A tryptophan lay on a strand of the target, a transcription regulator from an unclassified Geomicrobium, with a phenylalanine beside it and a helix bearing charged and nonpolar side chains nearby. An 80-residue minibinder was set against this surface. All structures and effects on binding were computed predictions, not measurements.

Target sequence: MDQRYGRLTRQELLREVTTLTERARKAEQKGMLSEFEVYERKKTIAQSYLLDRKQYEPGKRYEIQGEDQGSLLISYMNGVFAWGYRDGETDLTAIPISLLKRHAT

Starting binder: MPSFDPPEVEDDAFDELIQGYLDVLDAVAEFMERAADSPDDGDGEELERLSESLNRLTDGLWRQMQRRFQRHRPEQERRQ

Predicted complex (target, then binder):
């Protein structure tokens, strides 16, 4: 699929996420762990385009999904990526918003 | 802002680079899948090592892309 995620309709994005989920599952079932990780990375980015980026506010801190991943203090938004500082770090990093938990969720 | 020709901000440029990154991920995943479907000659250990190297390469590419698009990279007094 050779289309920019930012220009896909919601239904097209949902179909893409479904496809990537299935491909990741098949790769995992075959023991192809590196392939699984590549599909998961792509799915994480695609899922971010389904979210409302306005719900992620500069100046606020959001937990990063995953065990012991810490949180991100958002400095600014660029597309569906939140740029900010992880706990204790001084370098800016970009996290796709699908990896950020909302505070009240 | 009522106009429909808003400036194509940096979001559009970054989004284009993201699309290119996604295309690379597709190519890498497709390669891994084709290699795994090769004849049963299989040295699965060698295929796994190649796949891990390709996965690490995509991680490295991602980090370079992040450095490219840091918003307040001072234009700065480059020391290099």
């Amino acid at each position: 699929m050779d289309q920019r995620y930012g220009r896909l309709t919601r239904q097209e994005l949902l179909r893409e996420v479904t496809t990537l989920t299935e491909r990741a599952r098949k790769a995992e079932q075959k023991g192809m762990l590196s392939e699984f990780e590549v599909y998961e990375r792509k799915k994480t980015i695609a899922q971010s385009y389904l979210l409302d980026r306005k719900q992620y506010e500069p100046g606020k801190r959001y937990e990063i999904q995953g065990e012991d991943q810490g949180s991100l203090l958002i400095s600014y938004m660029n597309g569906v990526f939140a740029w900010g500082y992880r706990d204790g770090e001084t370098d800016l990093t970009a996290i796709p918003i699908s990896l950020l938990k909302r505070h009240a969720t | 802002m009522p106009s429909f020709d808003p400036p194509e901000v940096e979001d559009d440029a970054f989004d284009e680079l993201i699309q290119g990154y996604l295309d690379v991920l597709d190519a890498v995943a497709e390669f891994m899948e084709r290699a795994a479907d090769s004849p049963d000659d299989g040295d699965g250990e060698e295929l796994e090592r190649l796949s891990e190297s390709l996965n690490r390469l995509t991680d490295g590419l991602w980090r370079q892309m992040q450095r490219r698009f840091q918003r307040h990279r001072p234009e700065q007094e480059r020391r290099q």

Each design was made from the parent, meaning the best design up to that point. Edited positions always belong to the binder.

Design 1 was E10R/L22F. E10, in a loop, grazed the target's N78, while L22, on helix 1, packed against the target's Y5, K42 and I45. Predicted recognition of the target was far poorer than in the parent. No reliable pose emerged. The ring may have been too bulky for leucine's place, though the charge reversal could also have mattered.

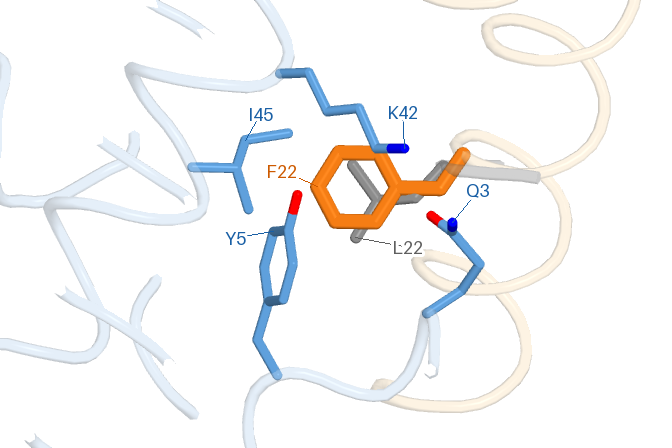
L22F near the target's Y5, K42 and I45, with the old side chain gray, the new one orange and target residues blue. Only one of the repeated predictions is pictured each time, with dashes for its possible hydrogen bonds; the discussion ignores those that don't recur across predictions.

Design 2, F14L/L22H, replaced the same leucine along with helix 1's F14, which rested on the target's N78, F81 and W83. Modelled binding was much worse than the parent's, and the binder's placement was uncertain. Leucine may have covered the aromatic patch less well, and histidine brought polarity to a largely nonpolar contact.

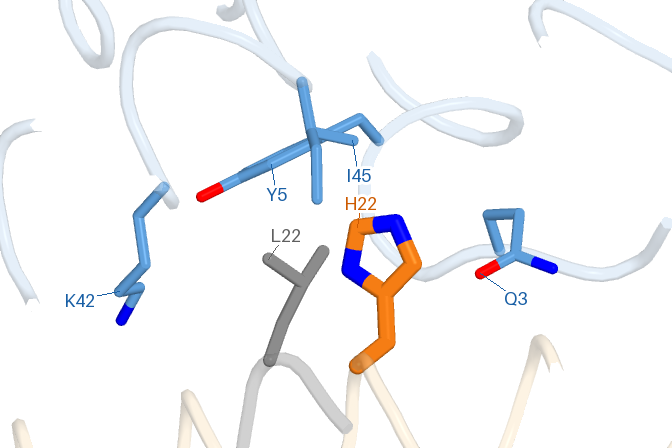
L22H beside the target's Y5, K42 and I45.

Design 3, L22W/N55K, also changed N55 on helix 2, which hydrogen-bonded to the target's E37 and R41. The computed interface became far weaker, with no dependable pose. Every ring tried at position 22 had now fared badly, suggesting a space suited to leucine, although each came with another edit.

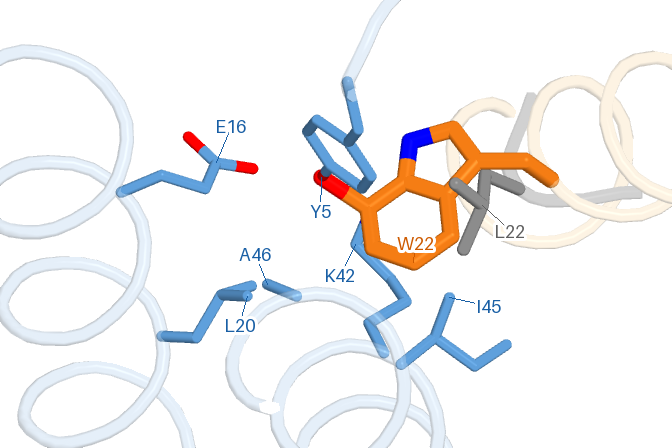
L22W with the target's Y5, K42, I45 and A46.

Design 4, F14M/I18M, altered neighbors on helix 1 that both packed against the target's F81. Relative to the parent, predicted binding deteriorated sharply, and no convincing complex formed. Flexible methionines perhaps could not reproduce the shapes of a flat ring and a branched chain.

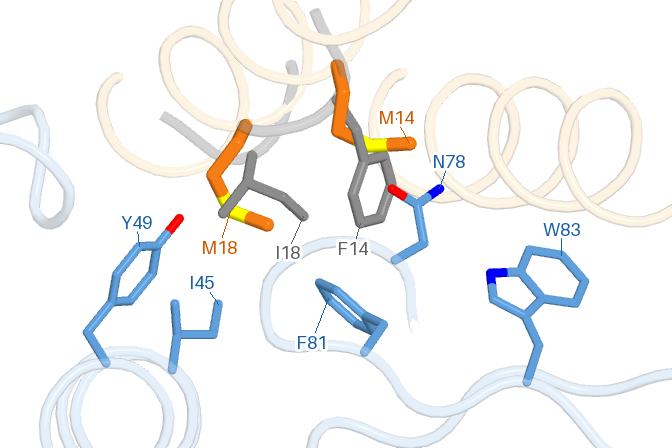
F14M/I18M near the target's N78, F81 and W83.

Design 5 was N55R/Q66R. N55 bonded to the target's E37 and R41. Q66, farther along helix 2, lay against the target's W83 and A94 and hydrogen-bonded to T93 and the A94 backbone. Together, the edits appeared to disfavor modelled binding strongly, leaving the pose unresolved. Long cations may have fitted poorly where neutral amides had bonded, especially beside the target's R41.

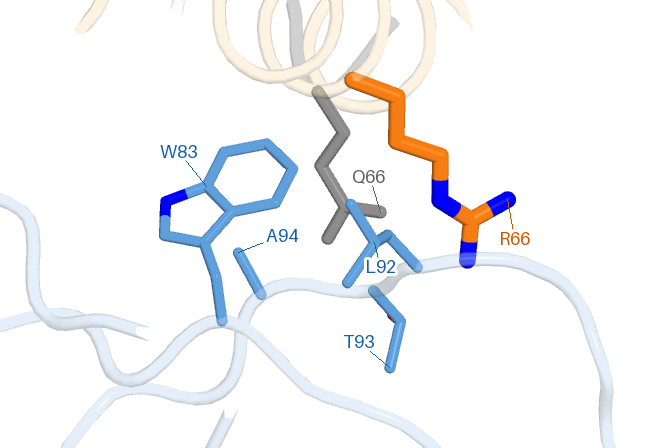
Q66R, laid onto the earlier design's pose, near the target's W83, L92, T93 and A94.

Design 6 was Q19D/D59E. Q19, on helix 1, packed on the target's R4 and hydrogen-bonded to the backbone of Q3 and R4, while helix 2's D59 only brushed the target's R41. The change increased predicted affinity, and this design became the parent. D19 formed a salt bridge with R4 as the binder's E16 lost its own. The longer E59 paired with R41, despite approaching the target's acidic E37. Either new charge pair could explain the gain.

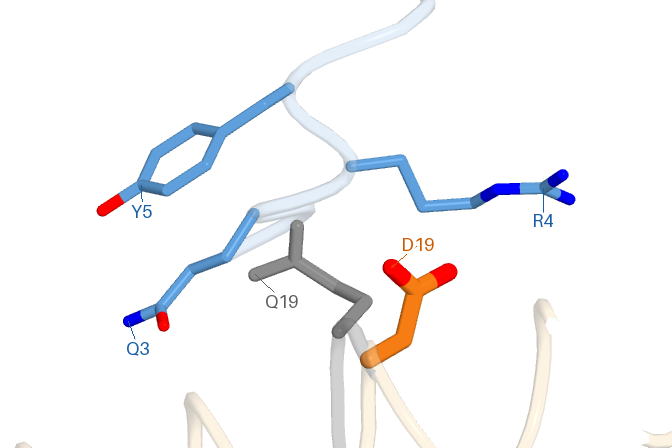
Q19D with the target's Q3, R4 and Y5.

Design 7, F69H/Q70R, edited the far end of helix 2, where F69 lay on the target's W83 and Q70 on its L92. Computed recognition was far poorer than in the parent, and no pose could be trusted. A more polar ring might have packed less well on tryptophan, but there were no contacts to check this against.

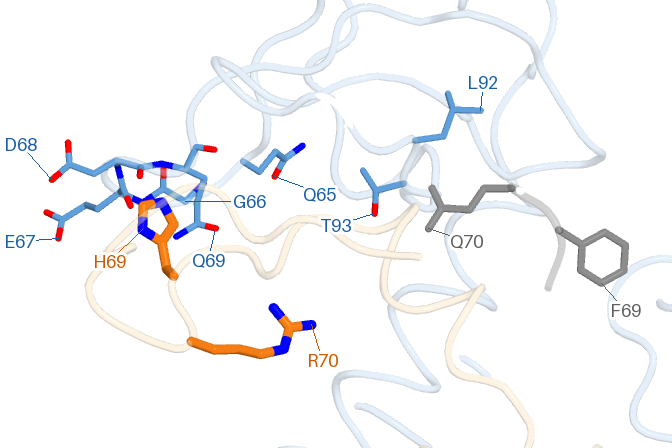
F69H/Q70R, laid onto the earlier design's pose, near the target's E67, D68, L92 and T93.

Design 8 was A36R/S51L. A36, on helix 1, touched the target's M32, and S51, on helix 2, skimmed the target's M32 and S34. Predicted binding was better than the parent's, and both edits were kept. R36 retained alanine's contact and added packing and a salt bridge with the target's E35, whose unfavorable approach to the binder's E33 disappeared. L51 made only glancing contact, but the binder's E52 gained a backbone hydrogen bond to S34. Answering E35 with a positive charge plausibly helped.

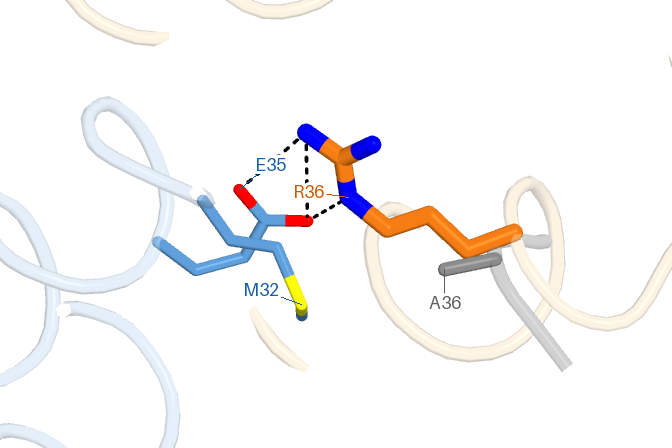
A36R with the target's M32 and E35.

Design 9, F14Y/Q70L, revisited F14, on the target's N78, F81 and W83, and Q70, on its L92. The modelled interface became weaker. L70 added packing on W83, but Y14 no longer packed on F81. With the earlier leucine and methionine variants, this suggested that phenylalanine fitted position 14 best, though no design isolated it.

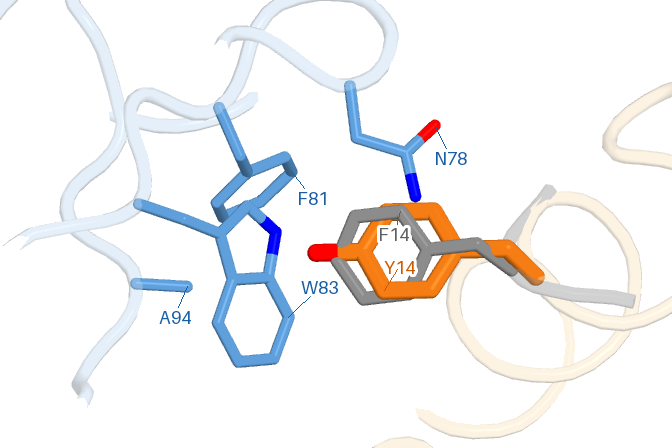
F14Y among the target's N78, F81, W83 and A94.

Design 10, A29L/D37E, lay on helix 1. A29 touched the target's Y39, and D37 had no lasting contact. Predicted binding improved, making this the new parent. L29 spanned the target's V38 and Y39, and the binder's N55 also reached V38, although L22 and D26 stopped packing on the target's K42. Since the binder's new E37 stayed clear of the target, fuller nonpolar packing at position 29 was the likelier cause.

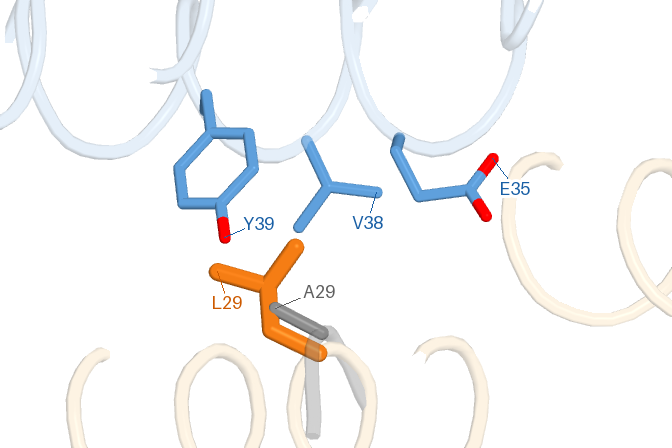
A29L against the target's E35, V38 and Y39.

Design 11 applied F69H/Q70R to this newer parent. F69 still lay on the target's W83, while Q70 now packed on W83 and L92 and hydrogen-bonded to the target's Y76. The pair appeared about neutral for computed binding and was not adopted. H69 stayed on W83, and R70 kept the packing while bonding to the L92 backbone instead. The contrast with design 7 suggested that gains elsewhere had made this end more tolerant.

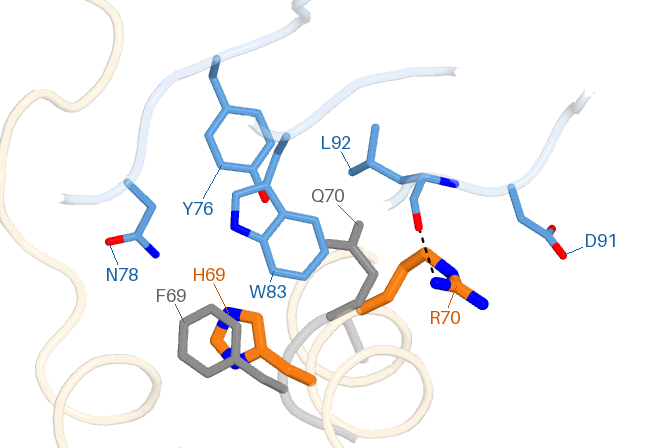
F69H/Q70R near the target's Y76, W83 and L92.

Design 12, D5E/F69L, combined a loop residue that made no consistent contact with the ring on the target's W83. The change decreased predicted affinity. E5 remained uninvolved, and L69 still touched W83. Because histidine had been tolerated on this parent, a flat ring may have suited the tryptophan better than a branched chain did.

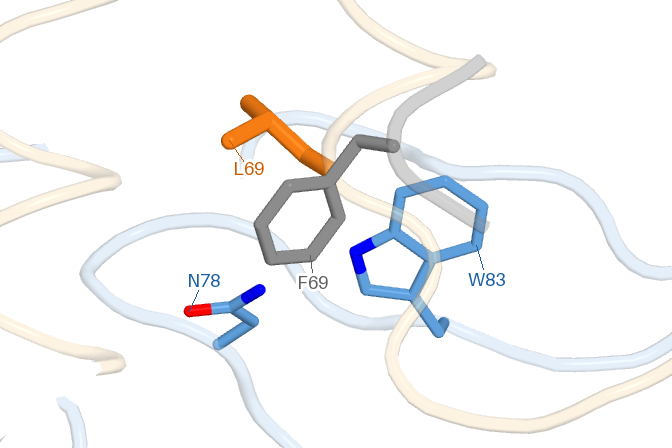
F69L beside the target's N78 and W83.

Design 13 was E33F/E52D. E33, on helix 1, grazed the target's Y39, and E52, on helix 2, made a backbone hydrogen bond with its S34. Modelled recognition was about equal to that of the parent, which was retained. F33 found no steady partner, D52 preserved the bond, and nearby packing shifted a little. Neither side chain seemed decisive.

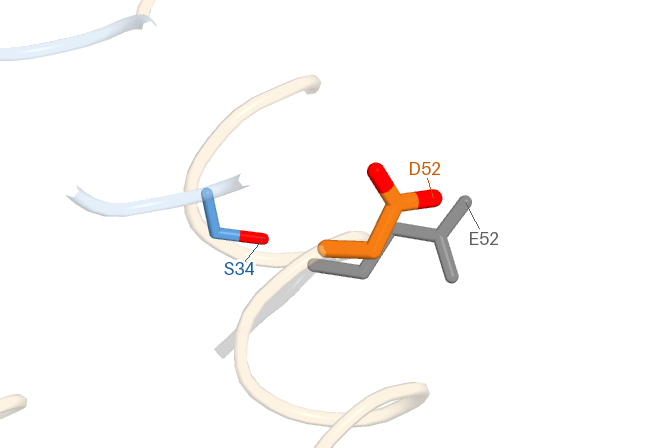
E52D next to the target's S34.

Design 14 was E16R/L51S. E16, on helix 1, no longer held a steady contact, and L51 lightly touched the target's S34 and E35. Predicted binding was worse than the parent's. R16 made no lasting contact and the restored serine only brushed S34, while the binder's M32 lost its packing on the target's S34 and V38. L51 may have supported that methionine, though the charge reversal could have contributed.

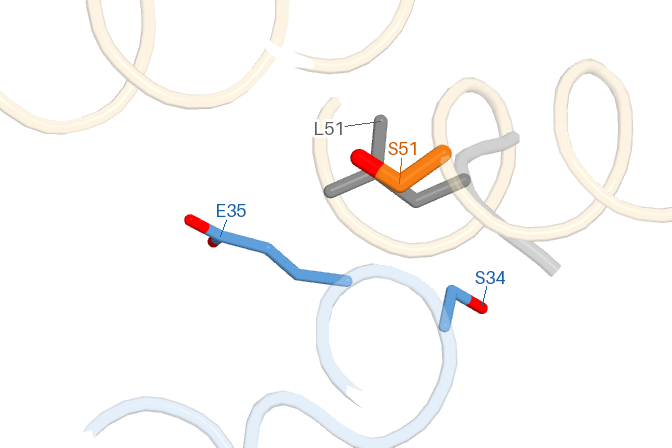
L51S near the target's S34 and E35.

Design 15, E16R/N55D, paired the same reversal with an edit to N55, which packed on the target's S34 and V38 and bonded to its E37 and R41. The computed interface became far weaker. The pose shifted and D55 held no steady contact. The binder's F14, M32 and R36 lost packing, while its M65 and F69 gained some. E16R had accompanied a smaller loss in design 14, which pointed toward N55D. Lysine, arginine and aspartate all fared badly here, perhaps because a neutral amide can bond to an acid and a base at once.

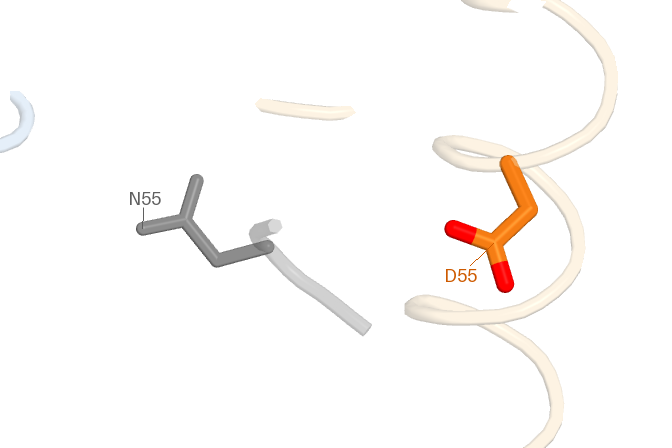
N55D, with the old binder laid onto the new pose and no target residue close enough to draw.

Design 16 was V9F/L29D. V9, in a loop, packed on the target's N78, and L29 on its V38 and Y39. Predicted binding deteriorated greatly, and no credible pose remained. A carboxylate probably suited this nonpolar patch poorly, particularly near the target's E35, although the bulkier F9 may have shared responsibility.

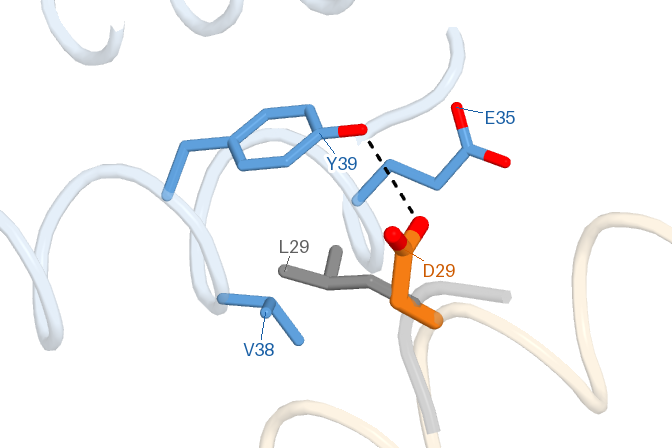
L29D near the target's E35, V38 and Y39.

Design 10 was the best overall. It carried Q19D/A29L/A36R/D37E/S51L/D59E, had a confidently modelled interface and was predicted to bind far better than the starting binder.

Final binder: MPSFDPPEVEDDAFDELIDGYLDVLDAVLEFMERARESPDDGDGEELERLLESLNRLTEGLWRQMQRRFQRHRPEQERRQ

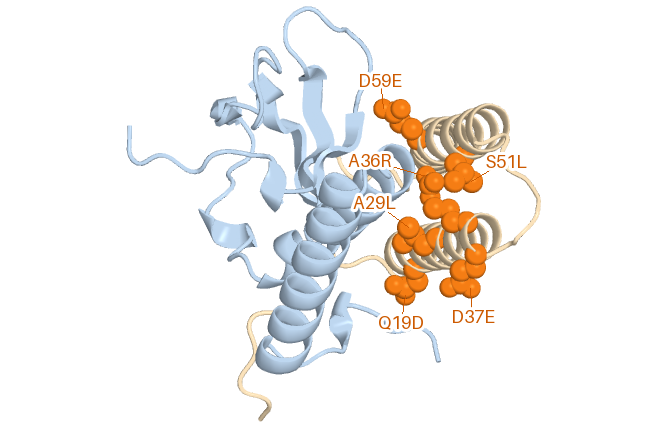
The final complex, with the target pale blue, the binder pale orange and side chains that differ from the start as orange spheres.

The predictions favored a nonpolar face on helix 1, with F14 and I18 on the target's aromatic strand patch around F81, and leucines at 22, 25 and 29 along the target's I45, V38 and Y39. Complementary charges bordered that face, with the binder's D19 meeting R4, D26 meeting K42 and R36 meeting E35. On helix 2, they favored leucine at 51, neutral asparagine at 55 between the target's E37 and R41, and a ring at 69 against its W83.

They disfavored rings at binder position 22, the replacements tried for F14, either charge at 55 and an acid at 29. Because edits always came in pairs, each of these preferences remained an inference.